The target is the molybdopterin synthase catalytic subunit from Spiribacter.

Target sequence: MTERVDAAAIDLDQLFDDTASADAGAVVVFGGTVRRHHAGQSVTDIEYSAYAPLAERALATVESEALSRFDIISCAIRHRTGRLAVGELSVVVVVRAAHRAEAFDAARFAIDRLKATAPVWKRETYADGSQVYQQGETLPGAGESVE

Starting minibinder sequence: GRPRLNAAINAVFERVARRDEIISARIFIRRVRDDDELHVRLVLRVRDSDGRERYRTVVFRVRERDQ

Folding the sequences together gives this model.
Amino acid sequence: MTERVDAAAIDLDQLFDDTASADAGAVVVFGGTVRRHHAGQSVTDIEYSAYAPLAERALATVESEALSRFDIISCAIRHRTGRLAVGELSVVVVVRAAHRAEAFDAARFAIDRLKATAPVWKRETYADGSQVYQQGETLPGAGESVE
Amino acid sequence: GRPRLNAAINAVFERVARRDEIISARIFIRRVRDDDELHVRLVLRVRDSDGRERYRTVVFRVRERDQ
């Protein structure tokens, strides 16, 4: 039982070992990495934050949705929190399936779904020292009123 | 300790969670010019004790201090 949302670096080798299956003919891995450039600015680091109780459940839900919608063997998602340097993995999706088509489809579904539903936000720091907060969607929400 | 932003967001989640089950959330953060003030909008999908699902929107401002 490994926590899906964690400050520790994502261990790809462990994920491969934990998801291994003799019935799998395909594995698809998606990795989100910290990019050097964003919007013409040089990024020096990113800090990811989450409301952990909900983020953990959200990722588990995406894994379950992938299993129910696609003919796959497993879907494992890990998201890192804390301060990350350029090139580090922030999120990983590992899908195993008998055949490649379902593995690709499920991996695409999982990453798109988790970016839409997981309560994760990030702060990007640029070379000039400026900082910007960002999250997965740029669309307006259900208004700006207080409940 | 945690940044003031993270503490404020977590406090809102905990307050809502005491009354309703939180199903999903979207978080929008932008910097308000000139003084490290952040505008935060949380859009929560919740289920109440009757099983009804609805959206709650919480908007607040918080100063980011240090870090």
């Amino acid at each position: 039982m490994t926590e899906r949302v964690d400050a520790a670096a994502i261990d790809l080798d462990q994920l491969f070992d934990d998801t291994a299956s003799a019935d799998a003919g395909a594995v698809v891995v998606f990795g989100g990495t910290v990019r050097r450039h964003h919007a013409g600015q040089s990024v020096t680091d990113i800090e990811y934050s989450a409301y952990a109780p909900l983020a953990e459940r959200a990722l588990a839900t995406v894994e379950s949705e992938a299993l129910s919608r696609f003919d796959i063997i497993s879907c494992a998602i890990r998201h890192r929190t804390g301060r990350l340097a350029v090139g580090e993995l922030s999120v990983v999706v590992v899908v195993r399936a008998a055949h490649r088509a379902e593995a690709f489809d499920a991996a695409r579904f999982a990453i798109d779904r988790l970016k839409a539903t997981a309560p994760v936000w990030k702060r990007e720091t640029y070379a000039d020292g400026s900082q910007v907060y960002q999250q997965g969607e740029t669309l307006p929400g259900a208004g700006e009123s207080v409940e | 300790g945690r940044p003031r932003l993270n503490a404020a967001i977590n406090a809102v989640f905990e307050r809502v969670a005491r009354r309703d089950e939180i199903i999903s959330a979207r978080i929008f953060i932008r910097r308000v010019r000139d003084d490290d003030e952040l505008h935060v909008r949380l859009v929560l999908r919740v289920r109440d004790s009757d099983g009804r699902e609805r959206y709650r929107t919480v908007v607040f401002r918080v100063r980011e201090r240090d870090q």

All structures and outcomes here are computed predictions, and none is a laboratory measurement.

The predicted effect of p.Ile23Leu + p.Arg31Trp on binding is neutral. On the binder's first strand, residue 23 only grazes target Leu54 as either isomer. Trp31 packs on target Tyr133 and hydrogen-bonds to the backbone of Gln131, both of which the arginine merely brushed. Binder Glu64 stops packing on Tyr133, however, which may cancel the gain. The starting sequence remains the best design so far.

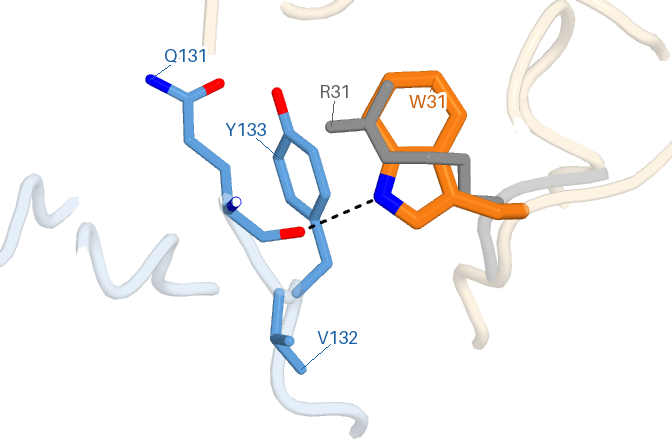
Close-up of p.Arg31Trp beside target Gln131, Val132 and Tyr133, with the old side chain gray, the new one orange and target residues blue. Only one of the repeated predictions is pictured each time, with dashes for its possible hydrogen bonds; the text follows the consensus of the predictions, so the two can differ.

The model says p.Arg26Phe + p.Thr57Val weakens the interface. On the first strand, Phe26 settles against target Leu139, where the arginine had only glancing contacts with Ala116, Glu137 and Leu139. Binder residue 57, on the third strand, makes no lasting contact in either form. Binder Glu64 loses its salt bridge to target Arg123, and the new hydrophobic contact seems not to make up for the other changes. Neither swap is kept.

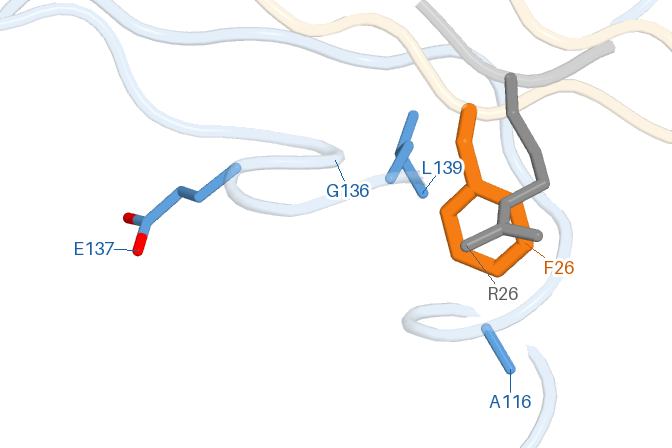
Close-up of p.Arg26Phe with target Ala116, Gly136, Glu137 and Leu139.

Predicted affinity following p.Arg15Tyr + p.Ala25Ile turns out much lower than for the starting design, and the variant cannot be placed reliably on the target. Binder Arg15, in the helix, had no stable contact, while Ala25 on the first strand lay just within reach of target Leu54, Thr117 and Pro119. A branched isoleucine may crowd that spot, but either swap could be responsible.

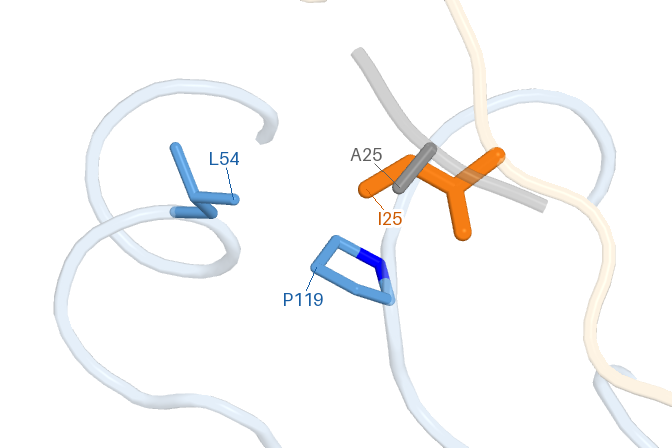
Close-up of p.Ala25Ile with target Leu54 and Pro119.

With p.Val16Asn + p.Ile27Trp + p.Arg41Tyr in place, modelled binding falls sharply, again without a credible bound structure. Of the three binder residues, only Ile27 was firmly engaged, lying on target Pro119 and Trp121. Val16 had no persistent contact and Arg41 only skimmed target Ala142. Tryptophan may be too bulky for the isoleucine's space, though the other swaps could contribute.

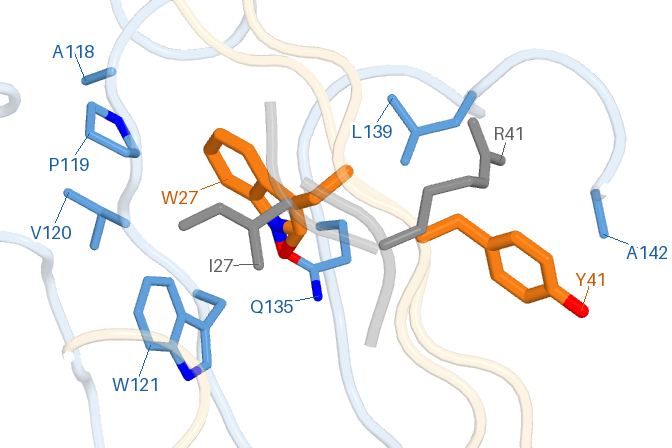
Close-up of p.Ile27Trp + p.Arg41Tyr with target residues including Pro119, Trp121, Gln135 and Ala142.

The computed effect of p.Phe13Met + p.Glu14Asp on binding is neutral. Both helix positions keep their roles at target Tyr51: methionine packs on it as phenylalanine did, and aspartate preserves the glutamate's hydrogen bond and packing. The binder shifts and its Glu64 loses the salt bridge to target Arg123, with little net consequence. The starting design stays in place.

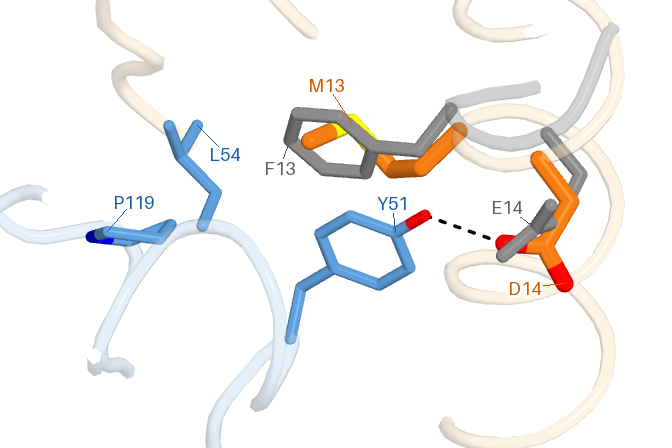
Close-up of p.Phe13Met + p.Glu14Asp with target Tyr51, Leu54 and Pro119.

According to the model, p.Ile27Met + p.Leu38Lys weakens the interface. As the binder repositions, its Met27 holds on to target Trp121 and gains a backbone hydrogen bond to Gln135, but no longer packs on Pro119. Lys38, on the second strand, rests on target Tyr133 as leucine did. Thinner cover of the proline, or a charge at a formerly hydrophobic contact, could explain the decline. Both swaps are dropped.

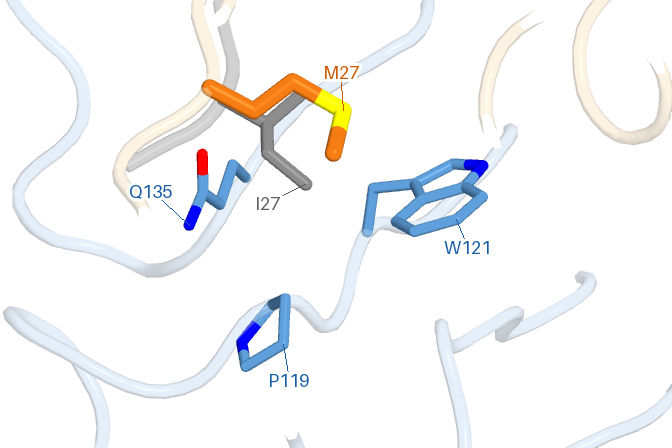
Close-up of p.Ile27Met with target Pro119, Trp121 and Gln135.

Computed affinity following p.Asn6Ser + p.Leu38Met + p.Asp66Arg turns out higher. Ser6 in the helix keeps the asparagine's hydrogen bonds to target Ser49 and Trp121, and its packing on Trp121, with a smaller side chain. Met38 still lies on target Tyr133, and Arg66 in the binder's tail now brushes target Gly129, Ser130 and Gln131.

The binder also moves. Its Pro3 comes to rest on target Glu47 and Arg123, and its Asn10 hydrogen-bonds to the backbone of target Ala50. In exchange, binder Glu14 loses its hydrogen bond to Tyr51, and Ile22 its packing on Leu54. The smaller serine may let the helix seat differently, but no swap can be credited alone. This variant becomes the best design so far.

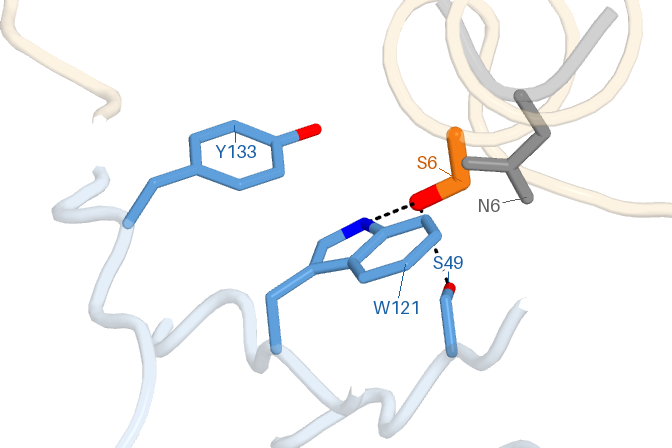
Close-up of p.Asn6Ser with target Ser49, Trp121 and Tyr133.

With p.Leu5Phe + p.Arg31Thr added to that design, predicted binding falls. Phe5 packs on target Tyr133 just as leucine did. Binder Arg31 was hydrogen-bonded to the backbone of target Gln131 in this design, and threonine bonds to the backbone of Tyr133 instead. The recently gained bond from binder Asn10 to target Ala50 disappears, perhaps because a larger residue 5 nudges the helix. The swaps are discarded.

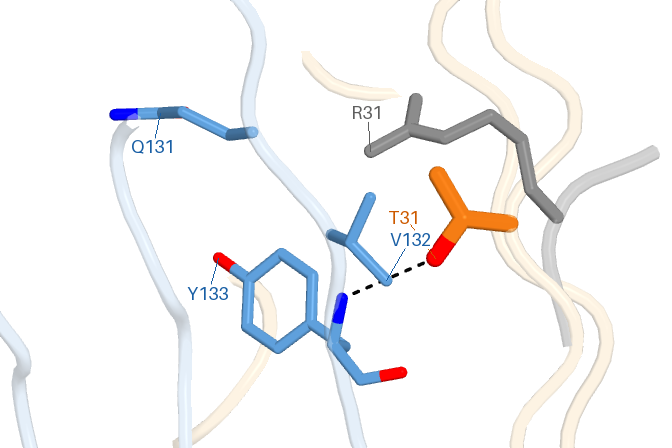
Close-up of p.Arg31Thr with target Gln131, Val132 and Tyr133.

The effect of p.Leu5Thr + p.Glu14Asp on modelled binding is favorable. The compact Thr5 still packs on target Tyr133, and Asp14 hydrogen-bonds to target Tyr51, on which the glutamate was only packing. The binder adjusts, giving up a backbone hydrogen bond between its Ile27 and target Gln135. Asp14 was part of a neutral pair earlier, so the benefit may come from Thr5 or from restoring a bond that this design lacked. Both swaps carry forward in the new best design so far.

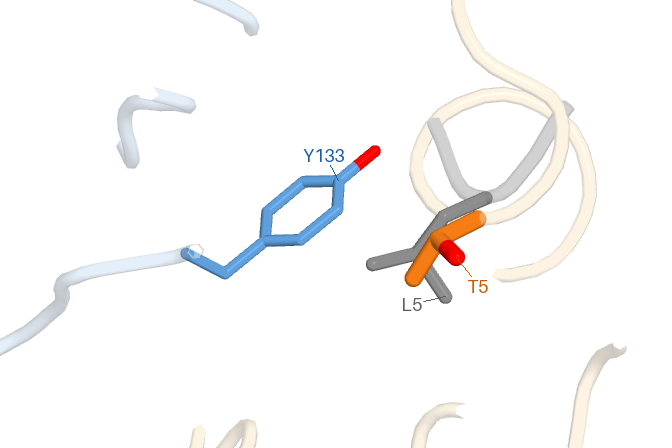
Close-up of p.Leu5Thr with target Tyr133.

The model says p.Gly1Ser + p.Arg26Lys + p.Tyr55Phe strengthens the interface. Binder Arg26 had been lying against target Glu144. With a shift in pose, lysine instead hydrogen-bonds to the backbone of target Ala116 and packs on Leu139, a pairing well suited to an amine at the end of a hydrocarbon chain. Binder residue 1 still just grazes target Glu47, and residue 55 has no regular contact before or after. Lys26 is therefore the likeliest contributor, though it is not tested alone. The best design so far now includes all three swaps.

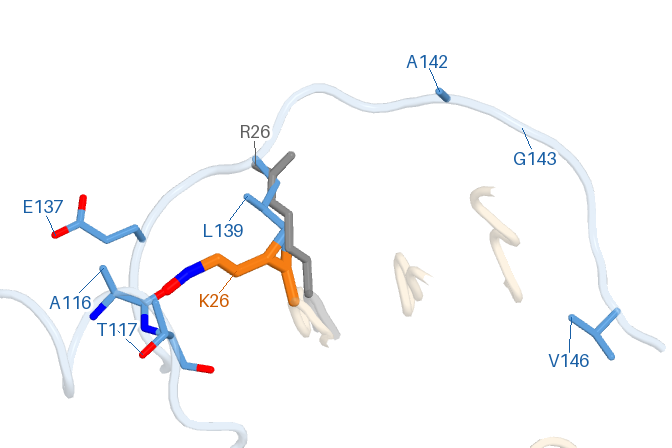
Close-up of p.Arg26Lys with target residues including Ala116, Thr117, Glu137 and Leu139.

Predicted affinity following p.Ile27Leu + p.Phe28Trp + p.Arg56Ile turns out lower. Leu27 keeps target Trp121 but lets go of Pro119, as methionine did. Trp28 packs only on target Leu139, whereas phenylalanine also covered Thr138. Binder residue 56 makes no stable contact either way. The first strand seems to fit less closely with these side chains, and none of the swaps is kept.

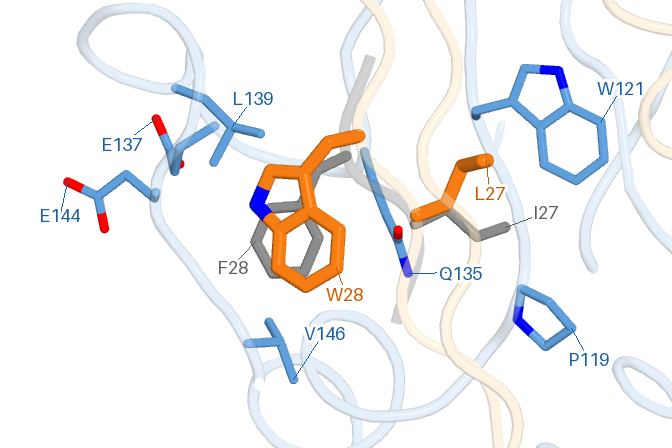
Close-up of p.Ile27Leu + p.Phe28Trp with target residues including Pro119, Trp121 and Leu139.

With p.Arg15Asn + p.Phe60Lys + p.Glu64His in place, computed binding falls steeply from the best design so far. Binder Glu64 formed a salt bridge with target Arg123 and both hydrogen-bonded to and packed on Tyr133. Histidine, lacking the negative charge, does none of this and only brushes target Gln131. Binder Pro3 also comes off target Glu47, and Asn10 loses its bond to Ala50. Residue 15 gives up a faint contact with target Glu147. Residue 60 has no steady partner on the target, though a lysine on that strand might unsettle the binder's own fold.

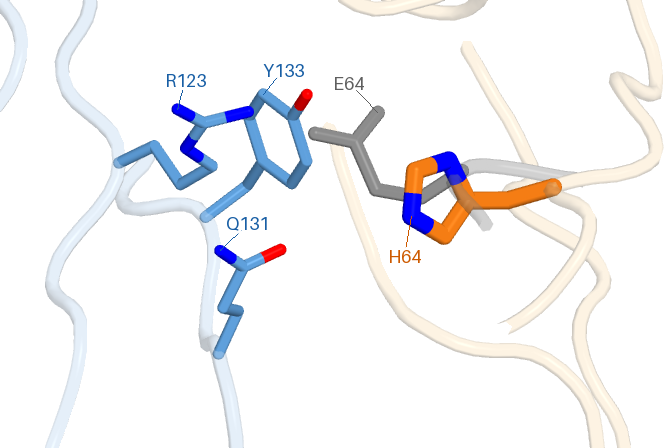
Close-up of p.Glu64His with target Arg123, Gln131 and Tyr133.

The predicted effect of p.Ser6Thr + p.Ile29Leu + p.Val43Ala on binding is detrimental. Thr6 retains the serine's contacts and adds packing on target Ser49. Leu29 covers target Trp121 and Tyr133 as isoleucine did, and Ala43 loses only a light touch on target Leu139. The shifted binder even gains contacts, from its Asp14 to Tyr51, Ile27 to Gln135 and Arg31 to Gln131. The contacts do not explain the decline, and the variant is set aside.

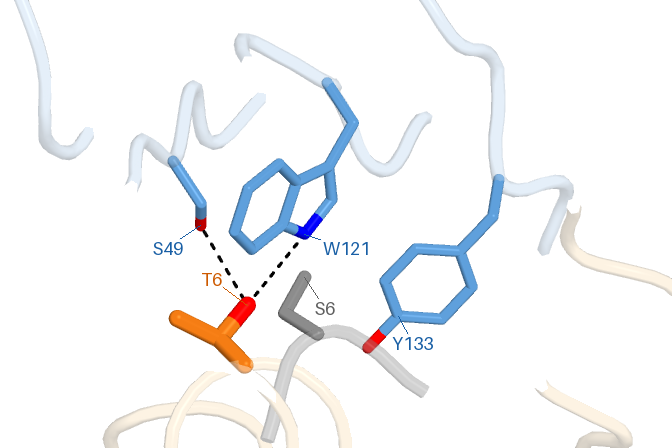
Close-up of p.Ser6Thr with target Ser49, Trp121 and Tyr133.

The model says p.Ser6Val + p.Lys26Thr greatly weakens the interface, leaving no dependable docked structure. Valine has no hydroxyl to replace the bonds from binder Ser6 to target Ser49 and Trp121. Threonine is probably too short to span target Ala116 and Leu139 as lysine did. Either loss could matter, and both swaps are dropped.

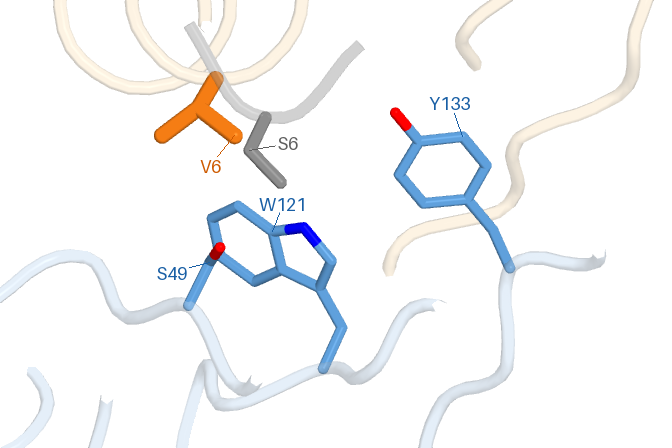
Close-up of p.Ser6Val with target Ser49, Trp121 and Tyr133.

Modelled affinity following p.Ser1Leu + p.Phe13Leu + p.Lys26Leu turns out lower. Leu1 skims target Glu47 and Leu13 packs on target Tyr51, like the residues they replace, and binder Asp14 adds packing on Tyr51 as the pose changes. Leu26, however, loses both the hydrogen bond to target Ala116 and the packing on Leu139, leaving a marginal contact with Ala116. That is the most plausible cause, and the best design so far is unchanged.

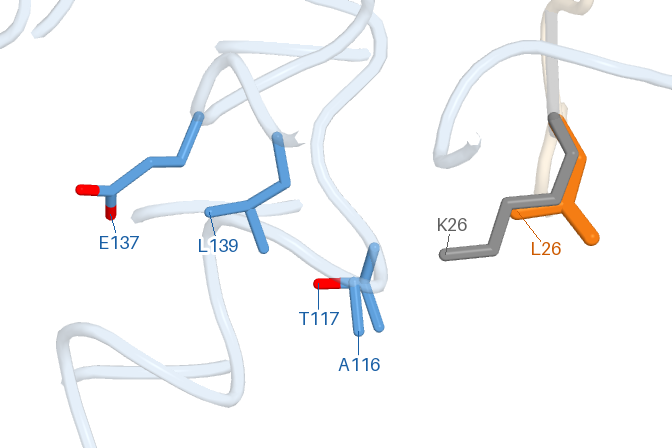
Close-up of p.Lys26Leu with target Ala116, Thr117, Glu137 and Leu139.

With p.Pro3Arg + p.Arg15Lys in place, predicted binding falls a long way. Arg3, in the loop before the helix, packs on target Glu47 and forms a salt bridge with it, but loses the proline's packing on Arg123. Lys15 no longer reaches target Glu147. The binder moves, breaking its Asn10 bond to target Ala50 and its Glu64 salt bridge to Arg123. A positive charge near Arg123, or the loss of proline's rigidity, may disturb this end of the interface. Neither swap is kept.

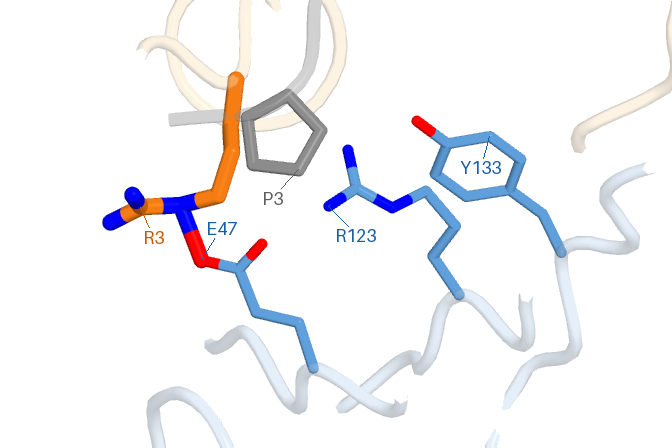
Close-up of p.Pro3Arg with target Glu47, Arg123 and Tyr133.

The best design overall carries p.Gly1Ser + p.Leu5Thr + p.Asn6Ser + p.Glu14Asp + p.Arg26Lys + p.Leu38Met + p.Tyr55Phe + p.Asp66Arg. It is predicted to bind far better than the starting design, with a confidently modelled interface.

Final sequence: SRPRTSAAINAVFDRVARRDEIISAKIFIRRVRDDDEMHVRLVLRVRDSDGRERFRTVVFRVRERRQ

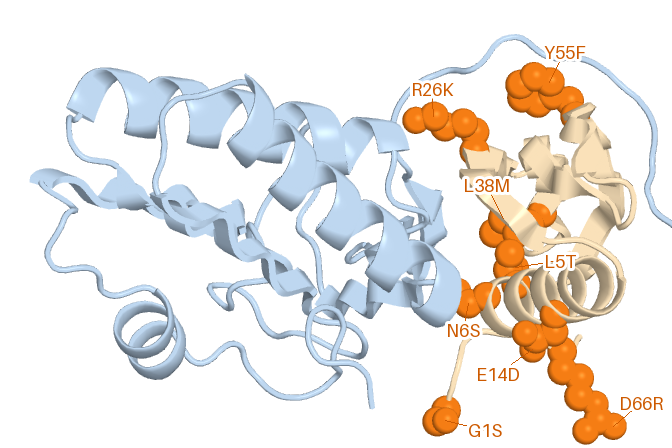
The whole final complex, with the target pale blue, the binder pale orange and the side chains that differ from the start as orange spheres.

The predictions favor a binder that covers target Trp121 and Tyr133 with closely fitting, mostly hydrophobic side chains, here Ile9, Ile27, Ile29 and Met38, plus a compact Thr5. Binder position 6 appears to want a small hydrogen-bonding residue, preferably serine, facing target Ser49 and Trp121. At position 27, only isoleucine is seen to pack on Pro119 as well as Trp121. Target Tyr51 is served by a hydrophobic residue at binder position 13 and a hydrogen-bonding aspartate at 14.

Around this core, the favored design has Lys26 reaching the target's Ala116 backbone and Leu139, Phe28 on Thr138 and Leu139, Asn10 bonded to the Ala50 backbone, and Pro3 and an acidic Glu64 meeting Arg123. Further hydrogen bonds link binder Ile22 to target Arg57, Thr57 to Ser145, and Arg65 to Gly129.

Because swaps always come in groups, the cautions are inferences. The predictions disfavor extra bulk at binder positions 5, 25, 27 and 28, a nonpolar residue at 6, a short or purely hydrophobic one at 26, a positive charge at 3 or 38, and loss of the acid at 64. They also favor leaving binder Arg15 alone: every variant that replaces it fares far worse, although its sparse contacts do not show why.